Student: A serine sits at the start of a helix in the binding site of this target, a SiaC family regulatory phosphoprotein domain-containing protein from the Bacteroidota/Chlorobiota group. What does a 68-residue minibinder need around it?

The target is MYPEPIIIEPASKTPEIIFDKENNIFQIRGRSITENAFEYYEPVKYWLTEYLKNPNKQTKLVLNFDYLNSSSLIQISHIIALLEKSFKKGANILLVWQYEEGDELIENTGIELNLISHIPFVTEIFKNEDFEKFDFDF

The starting binder is NDYSNFSKEELEAFKKRYTEEAKKALDILNELSKELDEAGDDDEELKAMIKALRVIISVYVKQVEKIN

Folding the sequences together gives this model.
Amino acid sequence: MYPEPIIIEPASKTPEIIFDKENNIFQIRGRSITENAFEYYEPVKYWLTEYLKNPNKQTKLVLNFDYLNSSSLIQISHIIALLEKSFKKGANILLVWQYEEGDELIENTGIELNLISHIPFVTEIFKNEDFEKFDFDF
Amino acid sequence: NDYSNFSKEELEAFKKRYTEEAKKALDILNELSKELDEAGDDDEELKAMIKALRVIISVYVKQVEKIN
């Protein structure tokens, strides 16, 4: 099925990505602290551009970051803009921003992005034992 | 984030990192604002990126203020 899934395993500075049209899975999960965010996210944005030419009946994008640097947030904002363009054309889009309880940096980032977004957008608390540890060791 | 249980050295490291991120976002914001002015038109993608950079700056500045 076109486009074929893009699945990127997590690494030390980059998140896990699963974009799969056939199974209707769209998620980015983990930490994004690469200083080369443009190159990392470029194929993800390309995939999304192709997918949004003929999106599924509903697209639910789950964003679950435990760390997010400025260069990565710029790329995430670009992804949101792509979704917003599709939403304005009638696509059924939902963005789910997950944050760990007490992580005000990630929580507030989601709140501020929601305020400027024109797509359906919810924030919710997430608890995951694999990603529970909050670590300021950058 | 709750900063009450961190050492002075850890707090200074957090402030430095957040300040650096805000500064990066501000530098990019200034460059894109000049680009938008020179393009002279309704580049909606560029406008969206500028809005996002203001969010980034605000979020990091608020965290630095909480540490101070």

Tutor: That serine is S70. All structures and effects here come from computation, with no experiment behind them. Each step makes swaps in the binder's baseline, the best design so far, and the residues they touch belong to the target.

Student: Step one is Y18->G with K51->E. Y18, in the binder's first helix, grazes L105, and K51, in the second, grazes I116.

Tutor: The pair comes out behind in the prediction, with no reliable pose. Glycine removes a ring and tends to loosen helices, though the charge reversal may also matter.

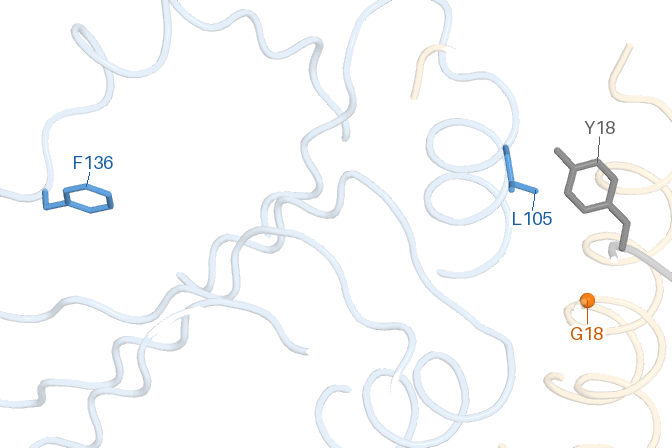
Y18->G near target L105 and F136, with the old side chain gray, the new orange and the target blue. These views use one predicted model apiece and draw its polar contacts as dashes; the description keeps to bonds found in a majority of the models.

Student: What about F6->M and R17->M? Neither the loop phenylalanine nor the first-helix arginine has a steady partner.

Tutor: Predicted binding is about unchanged. M17 brushes Y67, while binder N1 loses a hydrogen bond to E104 and binder E21 stops packing on N69. The baseline stays.

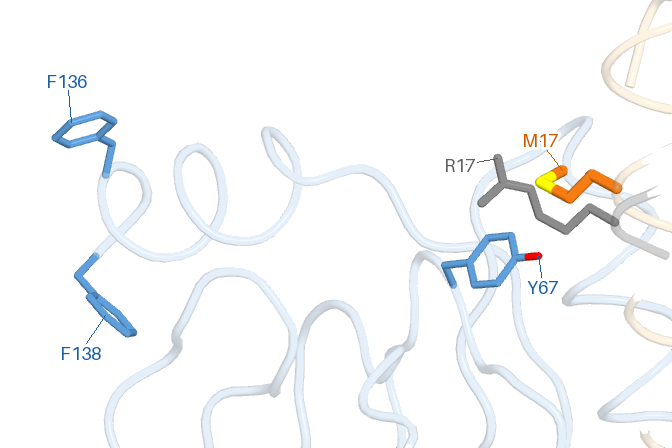
R17->M near target Y67, F136 and F138.

Student: Next are Y18->F, beside L105, and L32->Y, at a first-helix position with no steady contact.

Tutor: Together they are predicted to stabilize the complex, and both enter the baseline. F18 packs against Y67 and L105, and Y32 grazes H78. Binder M49 and V55 gain packing, though E45 loses its hydrogen bond to H78. Dropping the hydroxyl may suit a greasy patch, but the credit is shared.

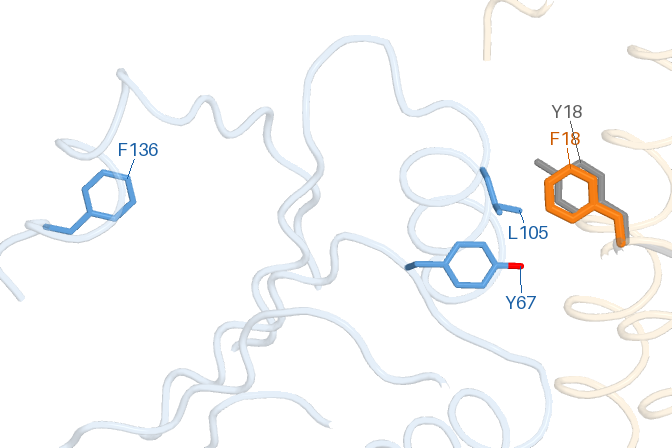
Y18->F near target Y67, L105 and F136.

Student: And F18->L with V55->Y? F18 rests on Y67 and L105, and second-helix V55 on E112, L113 and I116.

Tutor: They are predicted to destabilize the complex severely, leaving no dependable pose. Leucine may cover less than the ring, or tyrosine may overfill valine's space.

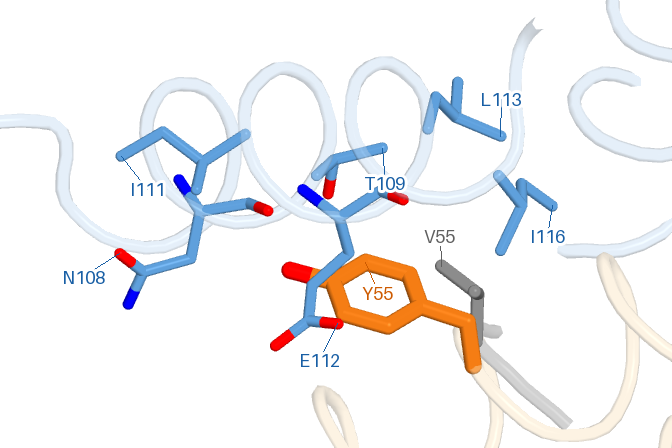
V55->Y overlaid on the baseline pose, near target E112, L113 and I116.

Student: How about E21->S with Y32->H? First-helix E21 packs on N69 and S70 and hydrogen-bonds to S70's side chain and backbone. Y32 only skims H78.

Tutor: This falls far behind in the prediction, and the placement is uncertain. An acid suits the exposed backbone NH groups at a helix's start, and serine may be a poor substitute.

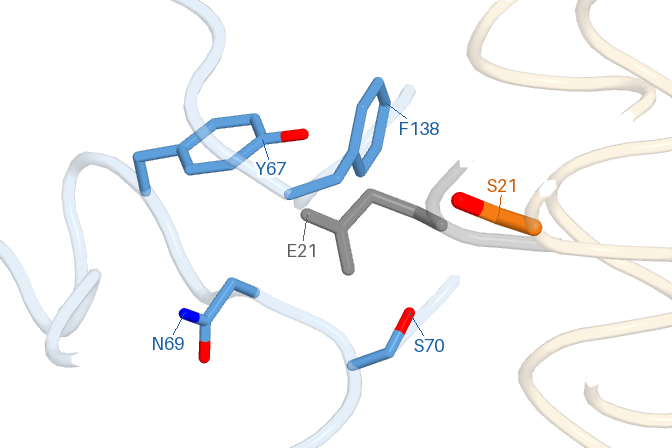
E21->S near target Y67, N69 and S70.

Student: Then N1->S and M49->L? The terminal N1 hydrogen-bonds with E104 and L105, and second-helix M49 lies against I74, S77 and H78.

Tutor: They are predicted to diminish binding sharply. No trustworthy pose emerges, so I can't separate a shortened polar tip from a newly branched side chain.

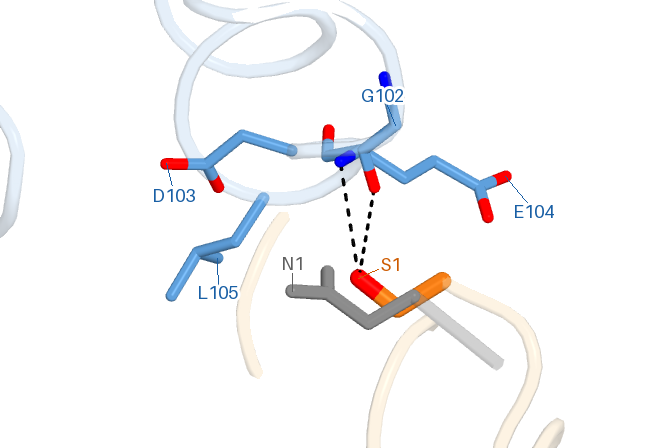
N1->S near target G102, D103, E104 and L105.

Student: What do A25->H and V55->T do? First-helix A25 lightly touches S70, and V55 sits against E112, L113 and I116.

Tutor: The prediction puts them far behind, without a settled pose. Histidine may crowd the helix, while threonine keeps valine's shape but brings a hydroxyl to largely greasy neighbours.

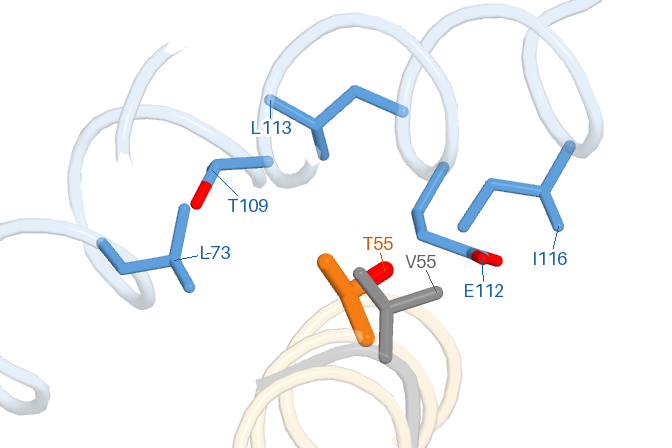
V55->T near target E112, L113 and I116.

Student: Suppose E21->S, at the S70 contact, comes with Q63->L, where the second helix rests on L105.

Tutor: That is predicted to destabilize the complex greatly. Leucine beside leucine sounds compatible, but no credible pose forms, perhaps because the acid is missing again.

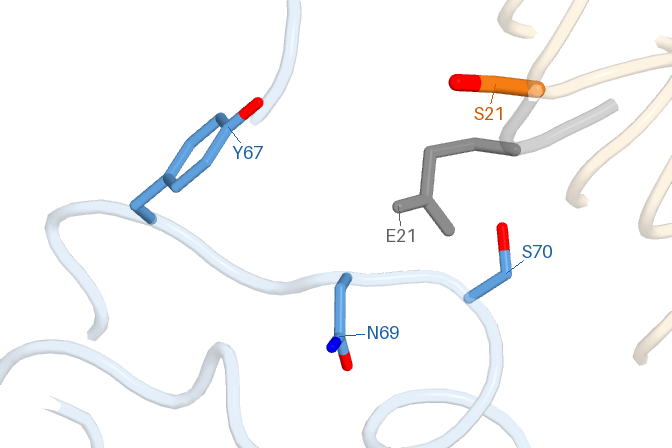
E21->S beside target N69 and S70.

Student: And E21->L with I28->V? E21 bonds to S70, and first-helix I28 packs against I74.

Tutor: These also come out far behind in the prediction, with no firm pose. Leucine's side chain cannot hydrogen-bond and valine reaches less far, so either could be responsible.

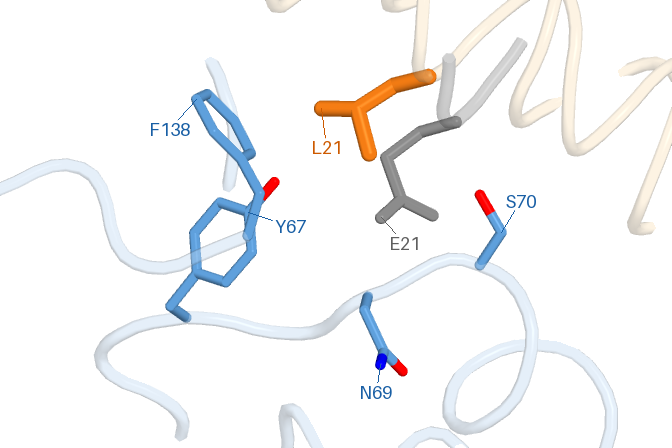
E21->L near target Y67, N69 and S70.

Student: Now E21->S, facing S70, joins V59->M, whose second-helix valine touches L105.

Tutor: The pair is predicted to diminish binding heavily, and its pose is unresolved. Three similar results with serine point toward position 21, although it never changes alone.

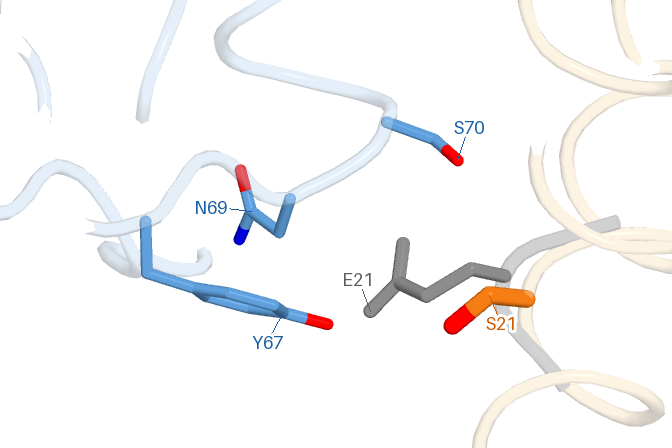
E21->S overlaid on the baseline pose, near target N69 and S70.

Student: What of A25->R and A52->Y? A25 grazes S70, and second-helix A52 grazes S77 and I116.

Tutor: They land far behind in the prediction, with no convincing pose. Light contact from an alanine need not mean spare room, and these bulky replacements may hold the helices off the target.

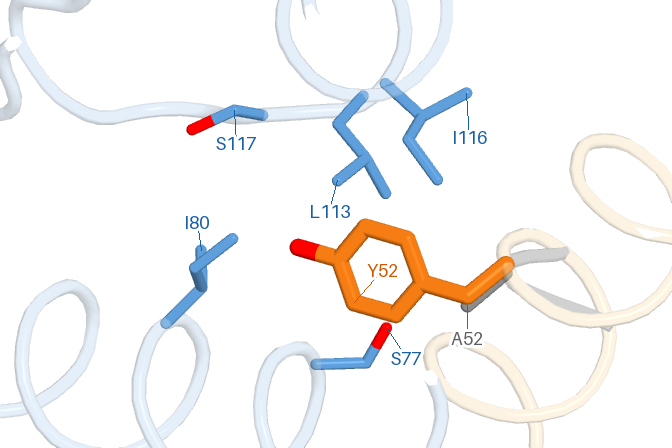
A52->Y overlaid on the baseline pose, near target S77, L113 and I116.

Student: Next, R17->P and M49->L. R17 now brushes Y67, and M49 covers I74, S77 and H78.

Tutor: A large destabilization of the complex is predicted, with the pose in doubt. Proline can break a helix, but leucine at 49 is also a repeat suspect.

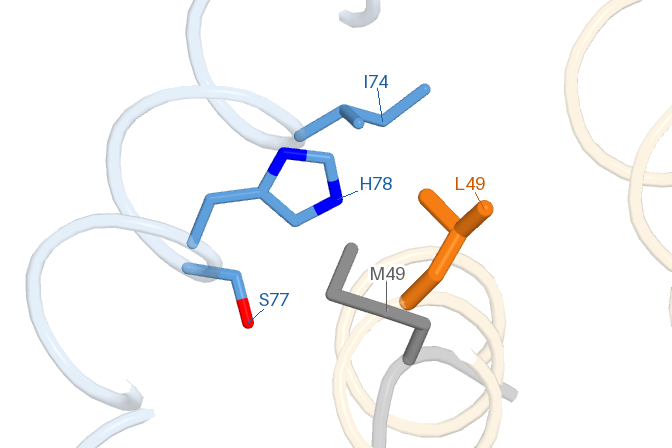
M49->L near target I74, S77 and H78.

Student: How do E45->A and Y60->D fare, both in the second helix? E45 has no steady partner, while Y60 hydrogen-bonds to L68's backbone and packs on L105.

Tutor: They are predicted to diminish binding greatly, and no clear pose remains. Placing a charge beside L105 may be costly.

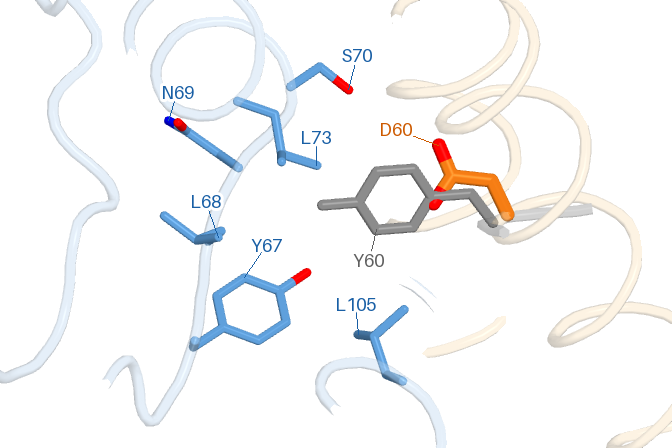
Y60->D overlaid on the baseline pose, near target L68, L73 and L105.

Student: And E21->D with M49->Y, changing the contacts at S70 and around H78?

Tutor: That comes out far behind in the prediction, lacking a reliable pose. Aspartate keeps the charge, so tyrosine's bulk is a plausible cause, though unproven.

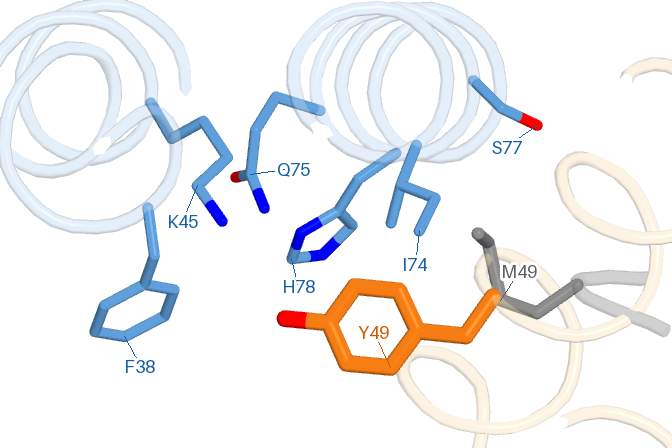
M49->Y near target I74, S77 and H78.

Student: What if M49->E comes with Y60->G? That replaces the methionine on I74, S77 and H78, and the ring by L68 and L105.

Tutor: It comes out about level in the prediction, so the baseline holds. The binder shifts: E49 packs on I74 and H78 and hydrogen-bonds to H78, G60 has no steady contact, and F18 loses its packing. New contacts from binder E45 and A48 around H78 may compensate, so Y60 seems dispensable in this altered pose.

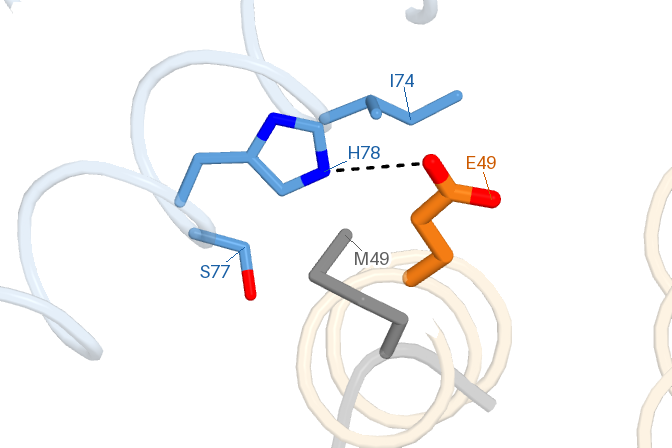
M49->E near target I74, S77 and H78.

Student: Then M49->E, near H78, with N1->S, where asparagine bonds to E104 and L105?

Tutor: This is predicted to destabilize the complex markedly, with no assured pose. Either serine is costly, or E49 is tolerated only in the shifted arrangement.

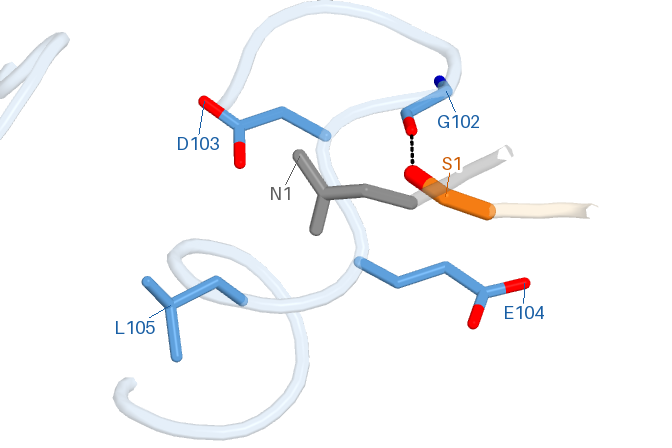
N1->S beside target E104 and L105.

Student: What about L53->I and I56->F in the second helix? L53 touches I74, and I56 touches S70, L73 and I74.

Tutor: They are predicted to boost binding greatly, and both join the baseline. I53 stays on I74, while F56 reaches L68, L73, W97 and T109. The ring probably fills a hydrophobic pocket that isoleucine leaves partly empty, though neither swap is tested alone. Binder E44 also gains a salt bridge to K88.

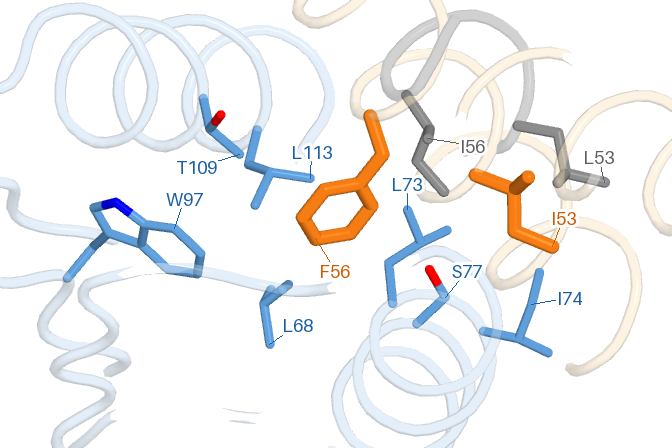
I56->F and L53->I near target L68, L73, I74, W97 and T109.

Student: Next are E35->Q and M49->W. The binder's first-helix E35 has no steady contact, and M49 now packs only on H78.

Tutor: They trail far behind in the prediction, without a dependable pose. As with tyrosine, a large ring at 49 may not fit.

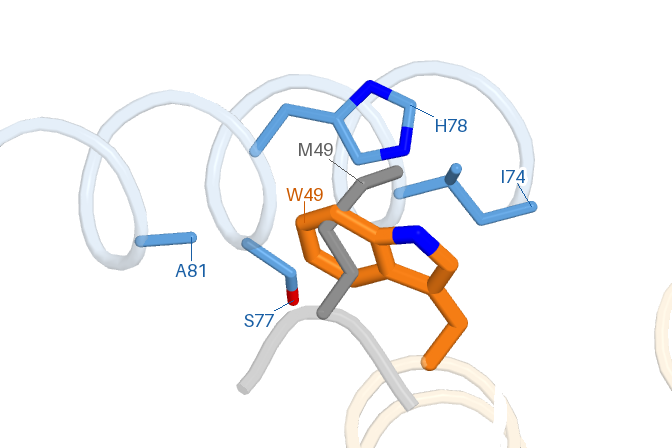
M49->W near target I74, S77, H78 and A81.

Student: And D2->Q with E21->D? D2, in the opening loop, has no steady partner, and E21 still packs on N69 and bonds to S70.

Tutor: These are predicted to stabilize the complex and are carried forward. Q2 packs on G102 and hydrogen-bonds to E104's backbone. D21 keeps the bond to S70's backbone and adds packing and a hydrogen bond with Y67, although binder K62 loses its salt bridge to E112. Both swaps may help, and aspartate's acceptance here casts more suspicion on the earlier M49->Y.

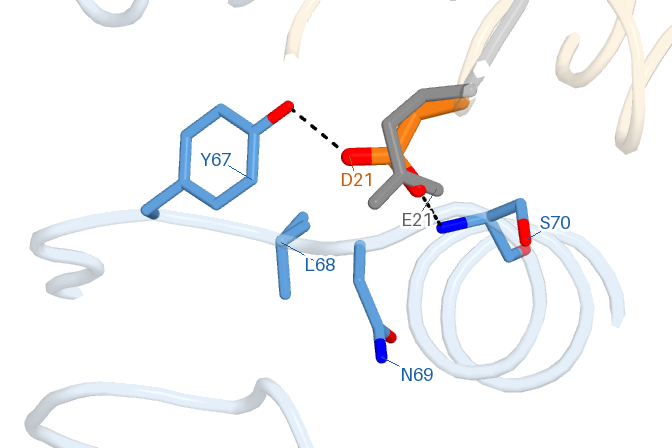
E21->D near target Y67, N69 and S70.

Student: Which design is best overall?

Tutor: This one, carrying D2->Q, Y18->F, E21->D, L32->Y, L53->I and I56->F. It comes out far ahead of the start in the prediction, with a confidently modelled interface.

Its sequence is NQYSNFSKEELEAFKKRFTEDAKKALDILNEYSKELDEAGDDDEELKAMIKAIRVFISVYVKQVEKIN

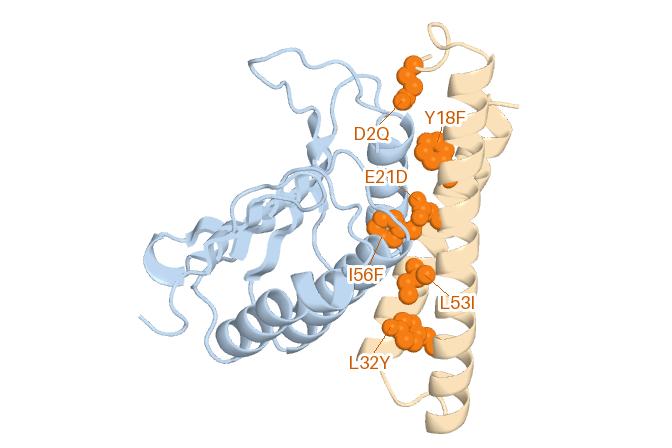
The final complex, with the target pale blue, the binder pale orange and the changed side chains as orange spheres.

Student: So what does this target want from a binder?

Tutor: The predictions favor a hydrophobic centre: phenylalanine at binder position 56 against L68, L73 and W97, another at 18 against Y67 and L105, and aliphatic side chains at 28 and 53 on I74 and at 55 on L113 and I116. They favor an acid at 21 facing S70, with Y60 and Q2 bonding to the target's backbone. At the rim, binder E44, E45 and K66 pair with K88, K85 and E104.

They disfavor bulk at 25, 52 and 55, a hydroxyl at 55, leucine or large rings at 49, serine or leucine at 21, serine at 1, aspartate at 60 and proline in the first helix. Since every swap comes paired, each of these preferences remains an inference.